# Varying an antibody Fv against an HTH cro/C1-type domain-containing protein

The target, an HTH cro/C1-type domain-containing protein from Rhizobiaceae: MTYMVYIDQYGQLEIMGQGARETILTPALCRAARGLLDWTQTDLAEKAAVSRSTIRDYEGRHHDIHRATEAQLRLAFEEGGVKFVEIEGTGTGLCLPTA

The starting antibody Fv, numbered sequentially along each chain: VH: QVQLQQSGAELVKPGASVKLSCKASGYSLKDNIIYWVKQRPGQGLEWIGEIYFRFGVANFNEKFKSKATLTVDKSSSTAYMQLSSLTSEDSAVYYCTRRPIRGYWGQGTLVTVSA VL: DIQMTQSPASLSVSVGETVTITCRASENVSFYLAWYQQKQGKSPQLLVYAAEVLADGVPSRFSGSGSGTQYSLKINSLQSEDFGSYYCQHYYGSSSTFGGGTKLEIK

A model of the two together, with the target as the first chain:
């Protein structure tokens, strides 16, 4: 895990971990979202403009991903219709719209 | 970057409606969210709303909720925006674009509302 | 609605200089931030999305950065073809707002 330190607007030292409170995606959620959309790793790579090897290594828990890469994956999933929902007391769920 | 193809310029009278189209050539919009954007002469960009092409579900800027209607036609891979009850304030170039990923923009459609 | 405040409104600079344009959001936009270039009479062209990802074909002298409510576009070694208008855009959640724009003129 990589941590970043920064000075906030009040001059305080803050610690910001990789994938801090804004990061929702995990390897398991990435696999689940692909499954929900019936996407291969190659499909996700094309749609997100991320290398297939990056996705493979991320889902296999060999490497963390940068926040920008996580955003690219989430953008692709969101375009496909996946919604990431926080369920209080439980965690993050996934759904598709039924139109 | 990918160029979306938009319908031609419109000259219309106040109170009328107009329907603009947006289509990708050689590319499917199936898994895209399409944005519509307004730009009046000499002014900045204004987001009108979005539509999930796959589901036909739309969300709007509050300012445009009663002005714009967004639809899709999956068989022709075409997105549409209808503008109703036109006034001179609606005279602008209207763009379609993909939600920001990889850069897909239309060439713009000029709408002129004139008595 | 999340408001986007873009600055400066205009710049006059020489070829070879470095330019930074900033956008401030009224709320956290969580890296859902894009930058565009628009030449007079043309459609906008995407430069950066997801705050820091260069769009296809964009020269590496362009870079995006920022987090939370503050984001920047940097242009290193400005070229004559870089003049025009620049816009930021948030697209967090199911809404979007553009910044007011920055007109970049070559001195």
């Amino acid at each position: 895990m990589t941590y970043m330190v920064y000075i906030d607007q009040y001059g305080q030292l803050e610690i910001m971990g990789q994938g801090a409170r804004e990061t929702i995606l995990t390897p398991a959620l990435c696999r689940a979202a692909r499954g929900l959309l019936d996407w291969t790793q190659t499909d996700l790579a094309e749609k997100a403009a991320v290398s297939r090897s990056t996705i493979r290594d991320y889902e296999g828990r060999h490497h963390d991903i940068h926040r920008a890469t996580e955003a690219q994956l989430r953008l692709a999933f969101e375009e496909g219709g996946v919604k990431f929902v926080e369920i209080e007391g439980t965690g993050t769920g996934l759904c598709l719209p039924t139109a | 970057q990918v160029q979306l193809q938009q319908s031609g310029a419109e000259l219309v009278k106040p109170g009328a409606s107009v329907k603009l189209s947006c289509k990708a050539s050689g590319y499917s919009l199936k898994d895209n969210i399409i944005y519509w954007v307004k730009q009046r002469p000499g002014q900045g960009l204004e987001w009108i709303g979005e539509i999930y092409f796959r589901f036909g579900v739309a969300n709007f800027n509050e300012k445009f909720k009663s002005k714009a209607t967004l639809t899709v036609d999956k068989s022709s891979s075409t997105a549409y925006m209808q503008l109703s009850s036109l006034t001179s304030e609606d005279s602008a170039v209207y763009y379609c674009t993909r939600r920001p990923i990889r850069g897909y923009w239309g060439q713009g459609t000029l709408v002129t509302v004139s008595a | 609605d999340i408001q986007m405040t873009q600055s400066p409104a205009s710049l006059s600079v020489s070829v070879g200089e470095t330019v930074t344009i900033t956008c401030r959001a009224s709320e956290n936009v969580s890296f859902y931030l894009a930058w565009y270039q628009q030449k007079q009479g043309k459609s906008p062209q995407l430069l950066v999305y997801a705050a820091e990802v260069l769009a296809d074909g964009v020269p590496s002298r362009f870079s995006g950065s920022g987090s939370g409510t503050q984001y920047s576009l940097k242009i290193n070694s400005l070229q004559s073809e870089d003049f025009g208008s620049y816009y930021c855009q948030h697209y967090y959640g199911s809404s979007s707002t553009f910044g007011g724009g920055t007109k970049l003129e070559i001195k």

All structures and effects described here were computed, not measured in an experiment.

## 1. Heavy-chain Y52W + light-chain S30T+V53T

Heavy-chain Y52 lay against the target's G81. Light-chain S30 hydrogen-bonded to target E22, and light-chain V53 rested on target A68 and Q72. The predicted binding verdict was much worse than for the starting design, which remained the running best. The variant could not be placed reliably on the target, so no contacts explained the loss.

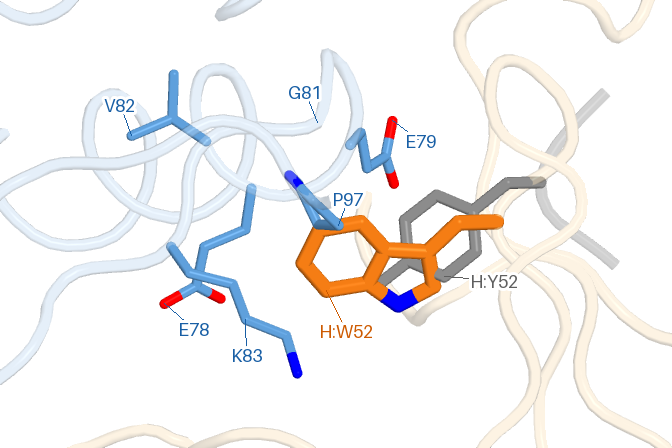
Heavy-chain Y52W near target E79, G81 and P97, with the old side chain gray, the new one orange and target residues blue. In every panel, a dashed line is a polar contact in that particular model; a bond that most other predictions lack is treated as absent in the text.

## 2. Heavy-chain N32S+I33L+R99D

Heavy-chain N32 grazed the target's E79, I33 held it through packing and a backbone hydrogen bond, and R99 formed a salt bridge with target E78. One would expect this variant to bind far more weakly than the running best. Its binding position was uncertain. An aspartate facing two glutamates may have been repelled, although that substitution was not tested alone.

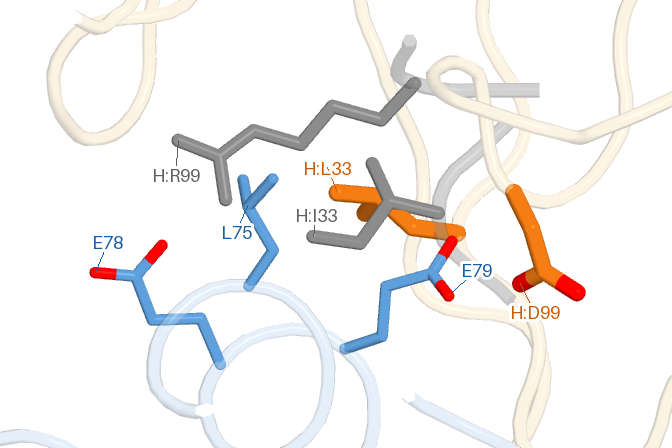
Heavy-chain I33L+R99D laid onto the earlier pose, beside target L75, E78 and E79.

## 3. Heavy-chain N32S+Y52R + light-chain Y49F

Heavy-chain N32 brushed target E79, heavy-chain Y52 covered target G81, and light-chain Y49, a framework residue, touched target L75. Computed binding was much weaker. No dependable complex emerged, and the loss could not be assigned to any one substitution.

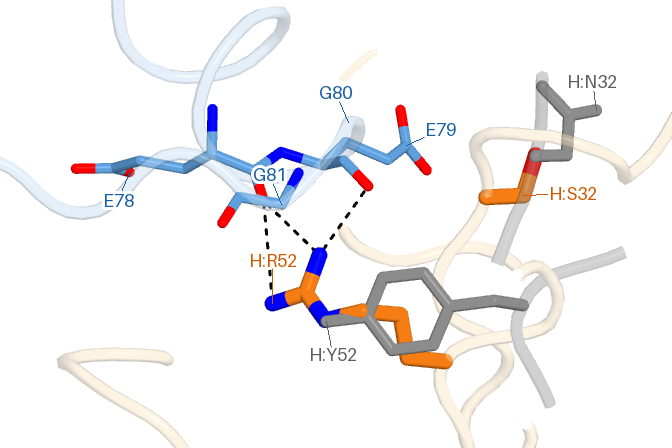
Heavy-chain N32S+Y52R beside target E78, E79, G80 and G81.

## 4. Heavy-chain Y52F+R54Q + light-chain F31H

Heavy-chain Y52 met target G81, heavy-chain R54 skimmed target L37 and G80, and light-chain F31 leaned on target R67. For predicted binding, the combination was very harmful. It removed a hydroxyl and a positive charge and made a ring more polar, but without a trustworthy structure it was unclear which mattered.

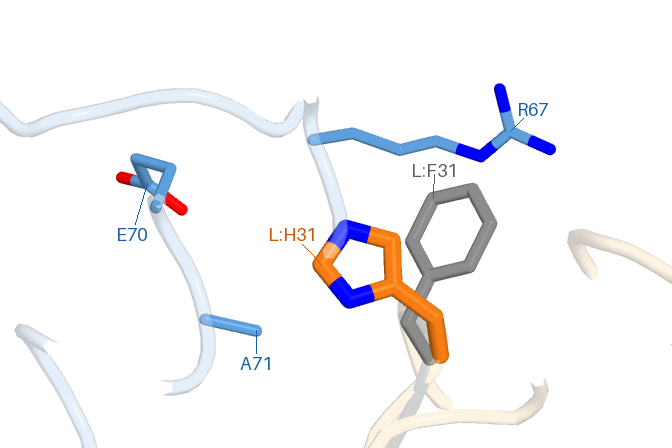
Light-chain F31H laid onto the earlier pose, near target R67, E70 and A71.

## 5. Heavy-chain R99Y

Heavy-chain R99, in CDR-H3, paired with the target's E78. The modelled verdict on tyrosine here was sharply worsened binding, with no settled position on the target. In the starting design, the salt bridge probably supplied an attraction that an aromatic ring alone could not replace.

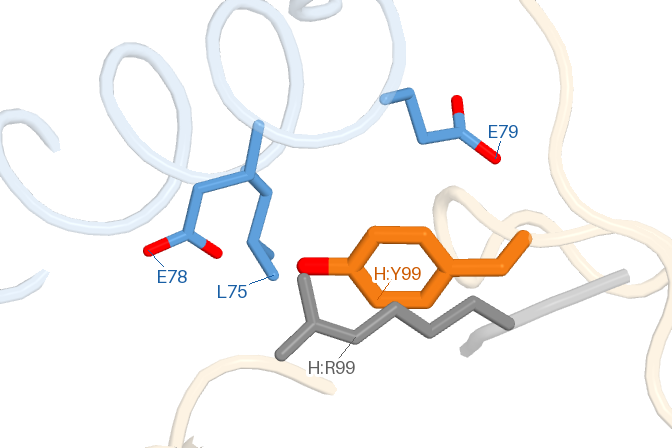
Heavy-chain R99Y laid onto the earlier pose, with target L75, E78 and E79.

## 6. Heavy-chain D31I

Heavy-chain D31, in CDR-H1, formed a salt bridge with the target's K47. Compared with the running best, the D31I variant would be expected to bind much more weakly. Its contacts could not be established. Isoleucine offers a lysine neither a countercharge nor a side-chain hydrogen bond, which plausibly accounted for the loss.

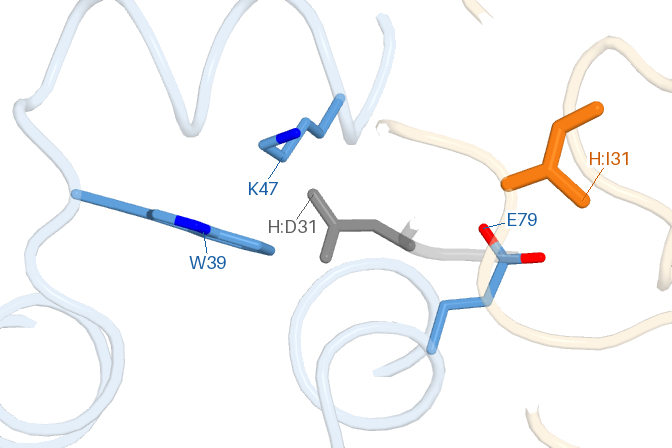
Heavy-chain D31I laid onto the earlier pose, among target W39, K47 and E79.

## 7. Heavy-chain D31N+Y52F + light-chain V29I

Heavy-chain D31 paired with target K47 and heavy-chain Y52 rested on target G81, while light-chain V29 had no lasting contact. The computation gave far weaker binding and left the arrangement of the complex in doubt. Asparagine keeps aspartate's shape without its charge, so the salt bridge was again a suspect, though the other substitutions may have contributed.

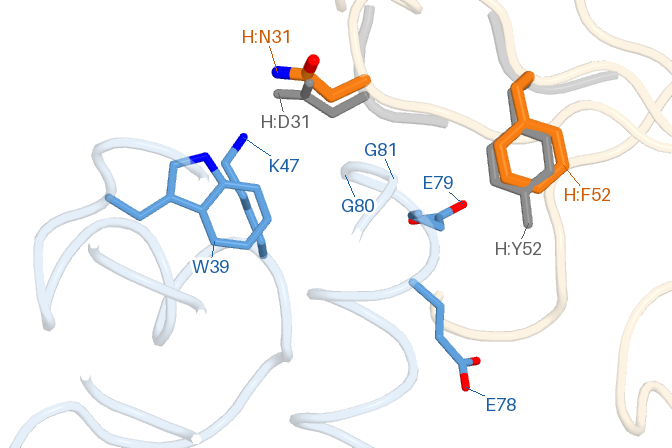
Heavy-chain D31N+Y52F laid onto the earlier pose, near target W39, K47, E79 and G81.

## 8. Light-chain N28A+E52F+V53Q

Light-chain N28 hydrogen-bonded to target E22. Light-chain E52 formed a salt bridge with target R67 and touched A68, and light-chain V53 lay on target A68 and Q72. For predicted binding, these substitutions were essentially inconsequential, and they were not kept.

Light-chain A28 made no stable contact, but F52 settled against target R67 and Q53 against target A68. Light-chain S30 and F31 lost their contacts, and heavy-chain R102 left target A49. Meanwhile, heavy-chain Y52 reached target P97, and heavy-chain R54 met target L37 and hydrogen-bonded to its backbone. Either the gains offset the losses, or the lost contacts had been worth little.

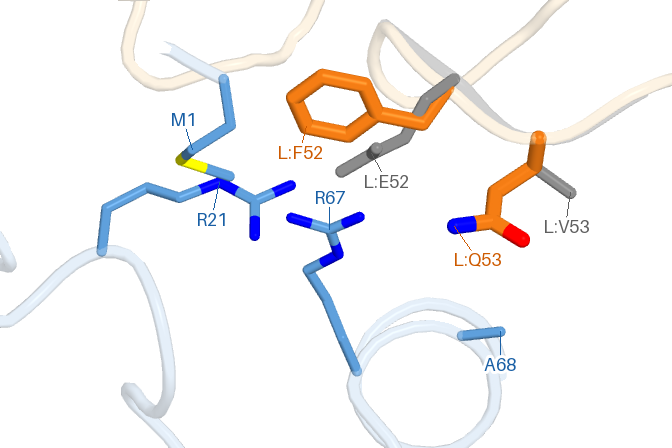
Light-chain E52F+V53Q near target R67 and A68, with the old binder laid onto the new pose.

## 9. Heavy-chain D31H

Histidine replaced heavy-chain D31, the partner of target K47. The predicted verdict was greatly worsened binding, and no reliable placement was found. Like isoleucine and asparagine, histidine lacks a negative charge, which strengthened the inference that this position depended on one.

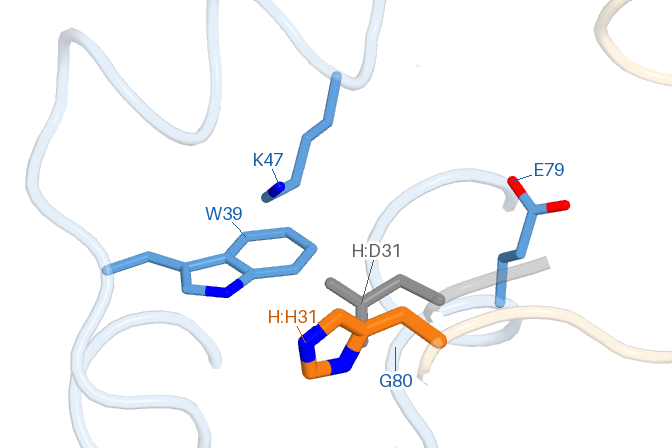
Heavy-chain D31H with target W39, K47, E79 and G80.

## 10. Heavy-chain R102Y

Heavy-chain R102, in CDR-H3, hydrogen-bonded to the backbone of target E46 and touched A49. One would expect the R102Y variant to bind more tightly, and it became the running best.

The tyrosine preserved both interactions and also lay against target K47. Neighbouring heavy-chain I101 gained target A48 and Q72, while light-chain N28 and S30 lost their hydrogen bonds to target E22. The ring probably offered a broader packing surface, and removing a positive charge near a lysine may also have helped.

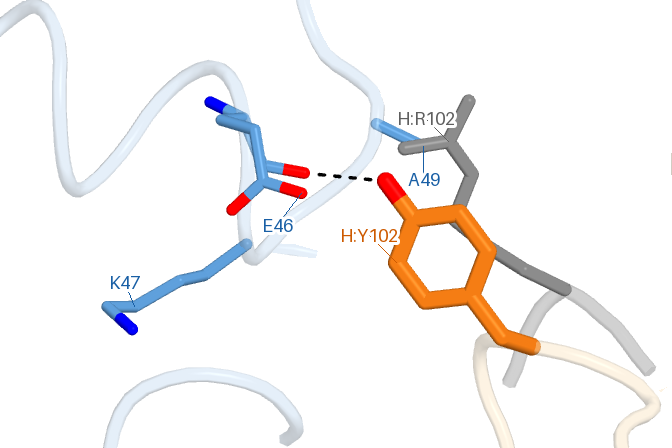
Heavy-chain R102Y beside target E46, K47 and A49.

## 11. Light-chain Y49F

In the running best, light-chain Y49 sat against target Q72 and L75 and hydrogen-bonded to Q72. Computed binding was about unaltered, so the tyrosine stayed.

Phenylalanine kept the packing without the hydrogen bond. Heavy-chain I101 picked up target A76, and heavy-chain Y102 lost target K47. The ring thus seemed to matter more here than the hydroxyl.

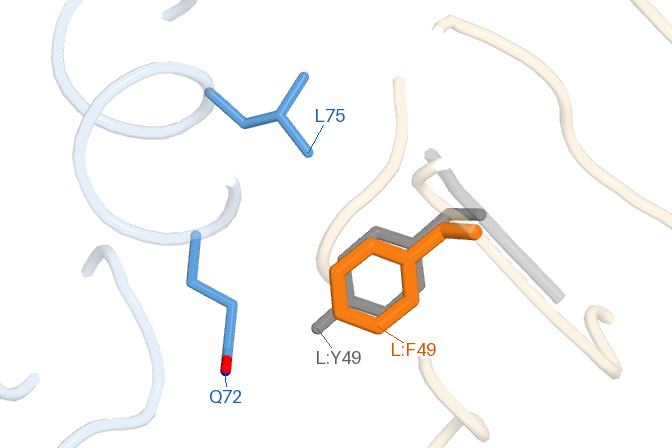
Light-chain Y49F beside target Q72 and L75.

## 12. Heavy-chain R99Y + light-chain Y91F+G93P

Heavy-chain R99 still paired with target E78. In CDR-L3, light-chain Y91 touched target L75, and light-chain G93 had no regular partner. For predicted binding, the combination was beneficial, and all three substitutions were carried forward.

Heavy-chain Y99 traded the salt bridge for packing against target L75 and E79. Light-chain F91 stayed on target L75, light-chain P93 grazed target E78, and light-chain F31 gained target A71, R74 and L75. Heavy-chain I101 lost target A48 and Q72, and heavy-chain Y102 lost target K47.

R99Y alone had fared very poorly in variant 5, so its surroundings appeared to matter. A more hydrophobic enclosure of target L75 or a proline-stiffened loop might have accommodated it, as might the earlier R102Y. No variant separated these possibilities.

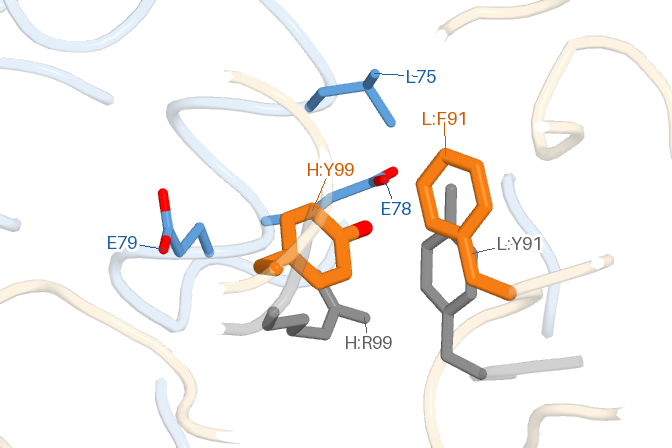
Heavy-chain R99Y + light-chain Y91F around target L75, E78 and E79.

## 13. Light-chain F31D+Y49E+E52W

Light-chain F31 covered target A71, R74 and L75, and light-chain Y49 engaged target Q72 and L75. Light-chain E52 paired with target R67 and touched A68. The computed verdict was far worse binding, and the running best stood. No credible complex was obtained, but replacing two rings with carboxylates probably suited the nonpolar surface around target L75 poorly. The tryptophan's share was unknown.

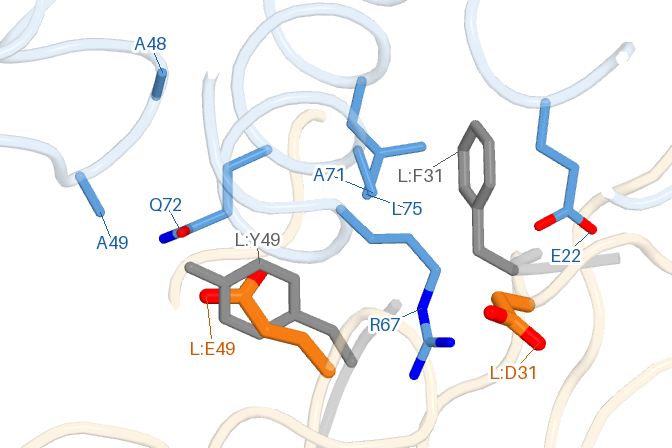
Light-chain F31D+Y49E laid onto the earlier pose, near target A71, Q72 and L75.

## 14. Heavy-chain K30R + light-chain V29I+Y92I

None of the three original residues touched the target consistently. This variant would be expected to bind more tightly than the running best, and it took that place.

Light-chain I92 now rested on the target's M1, light-chain I29 brushed the same methionine, and heavy-chain R30 just reached target L37. Isoleucine suits methionine's flexible, nonpolar side chain, so a new hydrophobic patch was a plausible reason, although the gain belonged to the set as a whole.

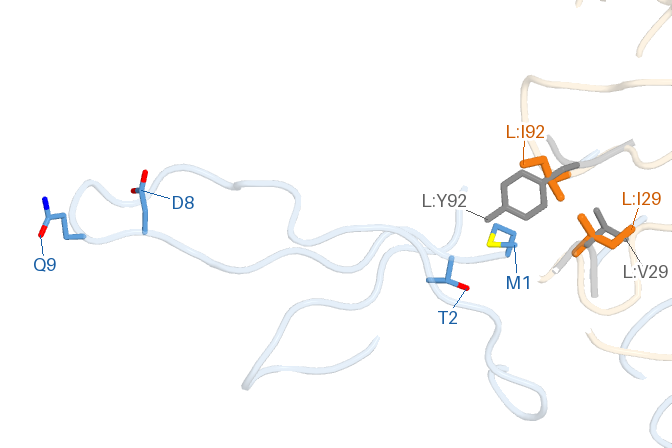
Light-chain V29I+Y92I near target M1, T2, D8 and Q9.

## 15. Heavy-chain Y99I + light-chain S30H+P93K

Heavy-chain Y99 lay against target L75 and E79. Light-chain S30 skimmed target A20 and E22, and light-chain P93 by now rested on target M1. Computed binding was much weaker, and the variant was set aside.

Heavy-chain I99 kept the tyrosine's partners, light-chain H30 grazed target R74, and light-chain K93 found no stable partner. Light-chain S94 gained a hydrogen bond to target K83, but heavy-chain R98 lost its packing against target E79, and light-chain F31 lost target A71 and R74. Poorer packing at several sites may together have caused the drop.

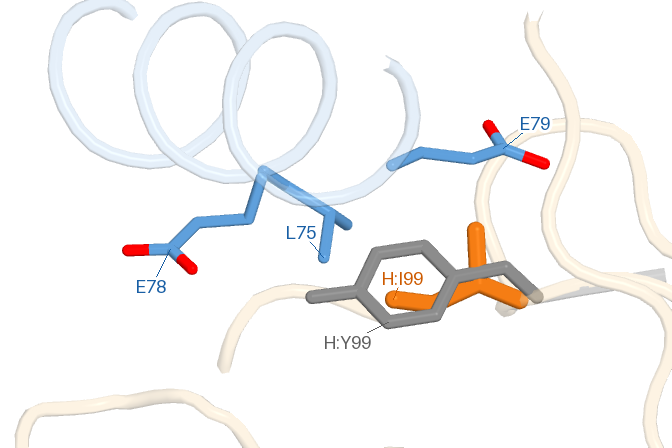
Heavy-chain Y99I beside target L75, E78 and E79.

## The overall best design

Variant 14 was the overall best, carrying heavy-chain K30R+R99Y+R102Y and light-chain V29I+Y91F+Y92I+G93P. Its interface was modelled with confidence, and its predicted binding was far better than that of the starting design.

Its sequence: VH: QVQLQQSGAELVKPGASVKLSCKASGYSLRDNIIYWVKQRPGQGLEWIGEIYFRFGVANFNEKFKSKATLTVDKSSSTAYMQLSSLTSEDSAVYYCTRYPIYGYWGQGTLVTVSA VL: DIQMTQSPASLSVSVGETVTITCRASENISFYLAWYQQKQGKSPQLLVYAAEVLADGVPSRFSGSGSGTQYSLKINSLQSEDFGSYYCQHFIPSSSTFGGGTKLEIK

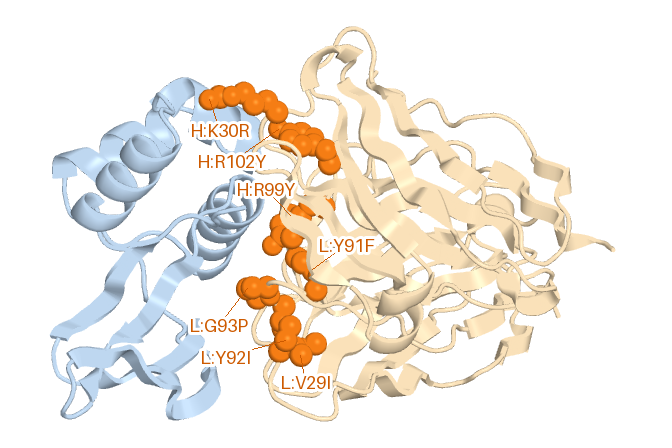
The final complex, with the target pale blue, the binder pale orange and side chains that differ from the start as orange spheres.

## What this target wanted from a binder

The predictions favored aromatic and hydrophobic side chains around the target's helical L75: heavy-chain Y99 and I101, and light-chain F31, Y32, Y49 and F91. Light-chain Y32 also hydrogen-bonded to target E78, while target E79 was held by a salt bridge from heavy-chain R98 and the backbone of heavy-chain I33.

Around that centre, they favored an acid at heavy-chain 31 for target K47, and tyrosine at heavy-chain 102 for target E46 and A49. The best design also placed nonpolar light-chain I92 and P93 on target M1, and the rings of heavy-chain Y52 and F55 on target G81 and P97.

The predictions argued against removing the charge at heavy-chain 31 or bringing acids near target L75 and E78. Every variant that replaced heavy-chain Y52 fared poorly, though always alongside other substitutions. The hydrogen bonds to target E22 and the hydroxyl of light-chain Y49 appeared dispensable. Tyrosine at heavy-chain 99 was favored only in the company of other CDR-H3 and CDR-L3 substitutions.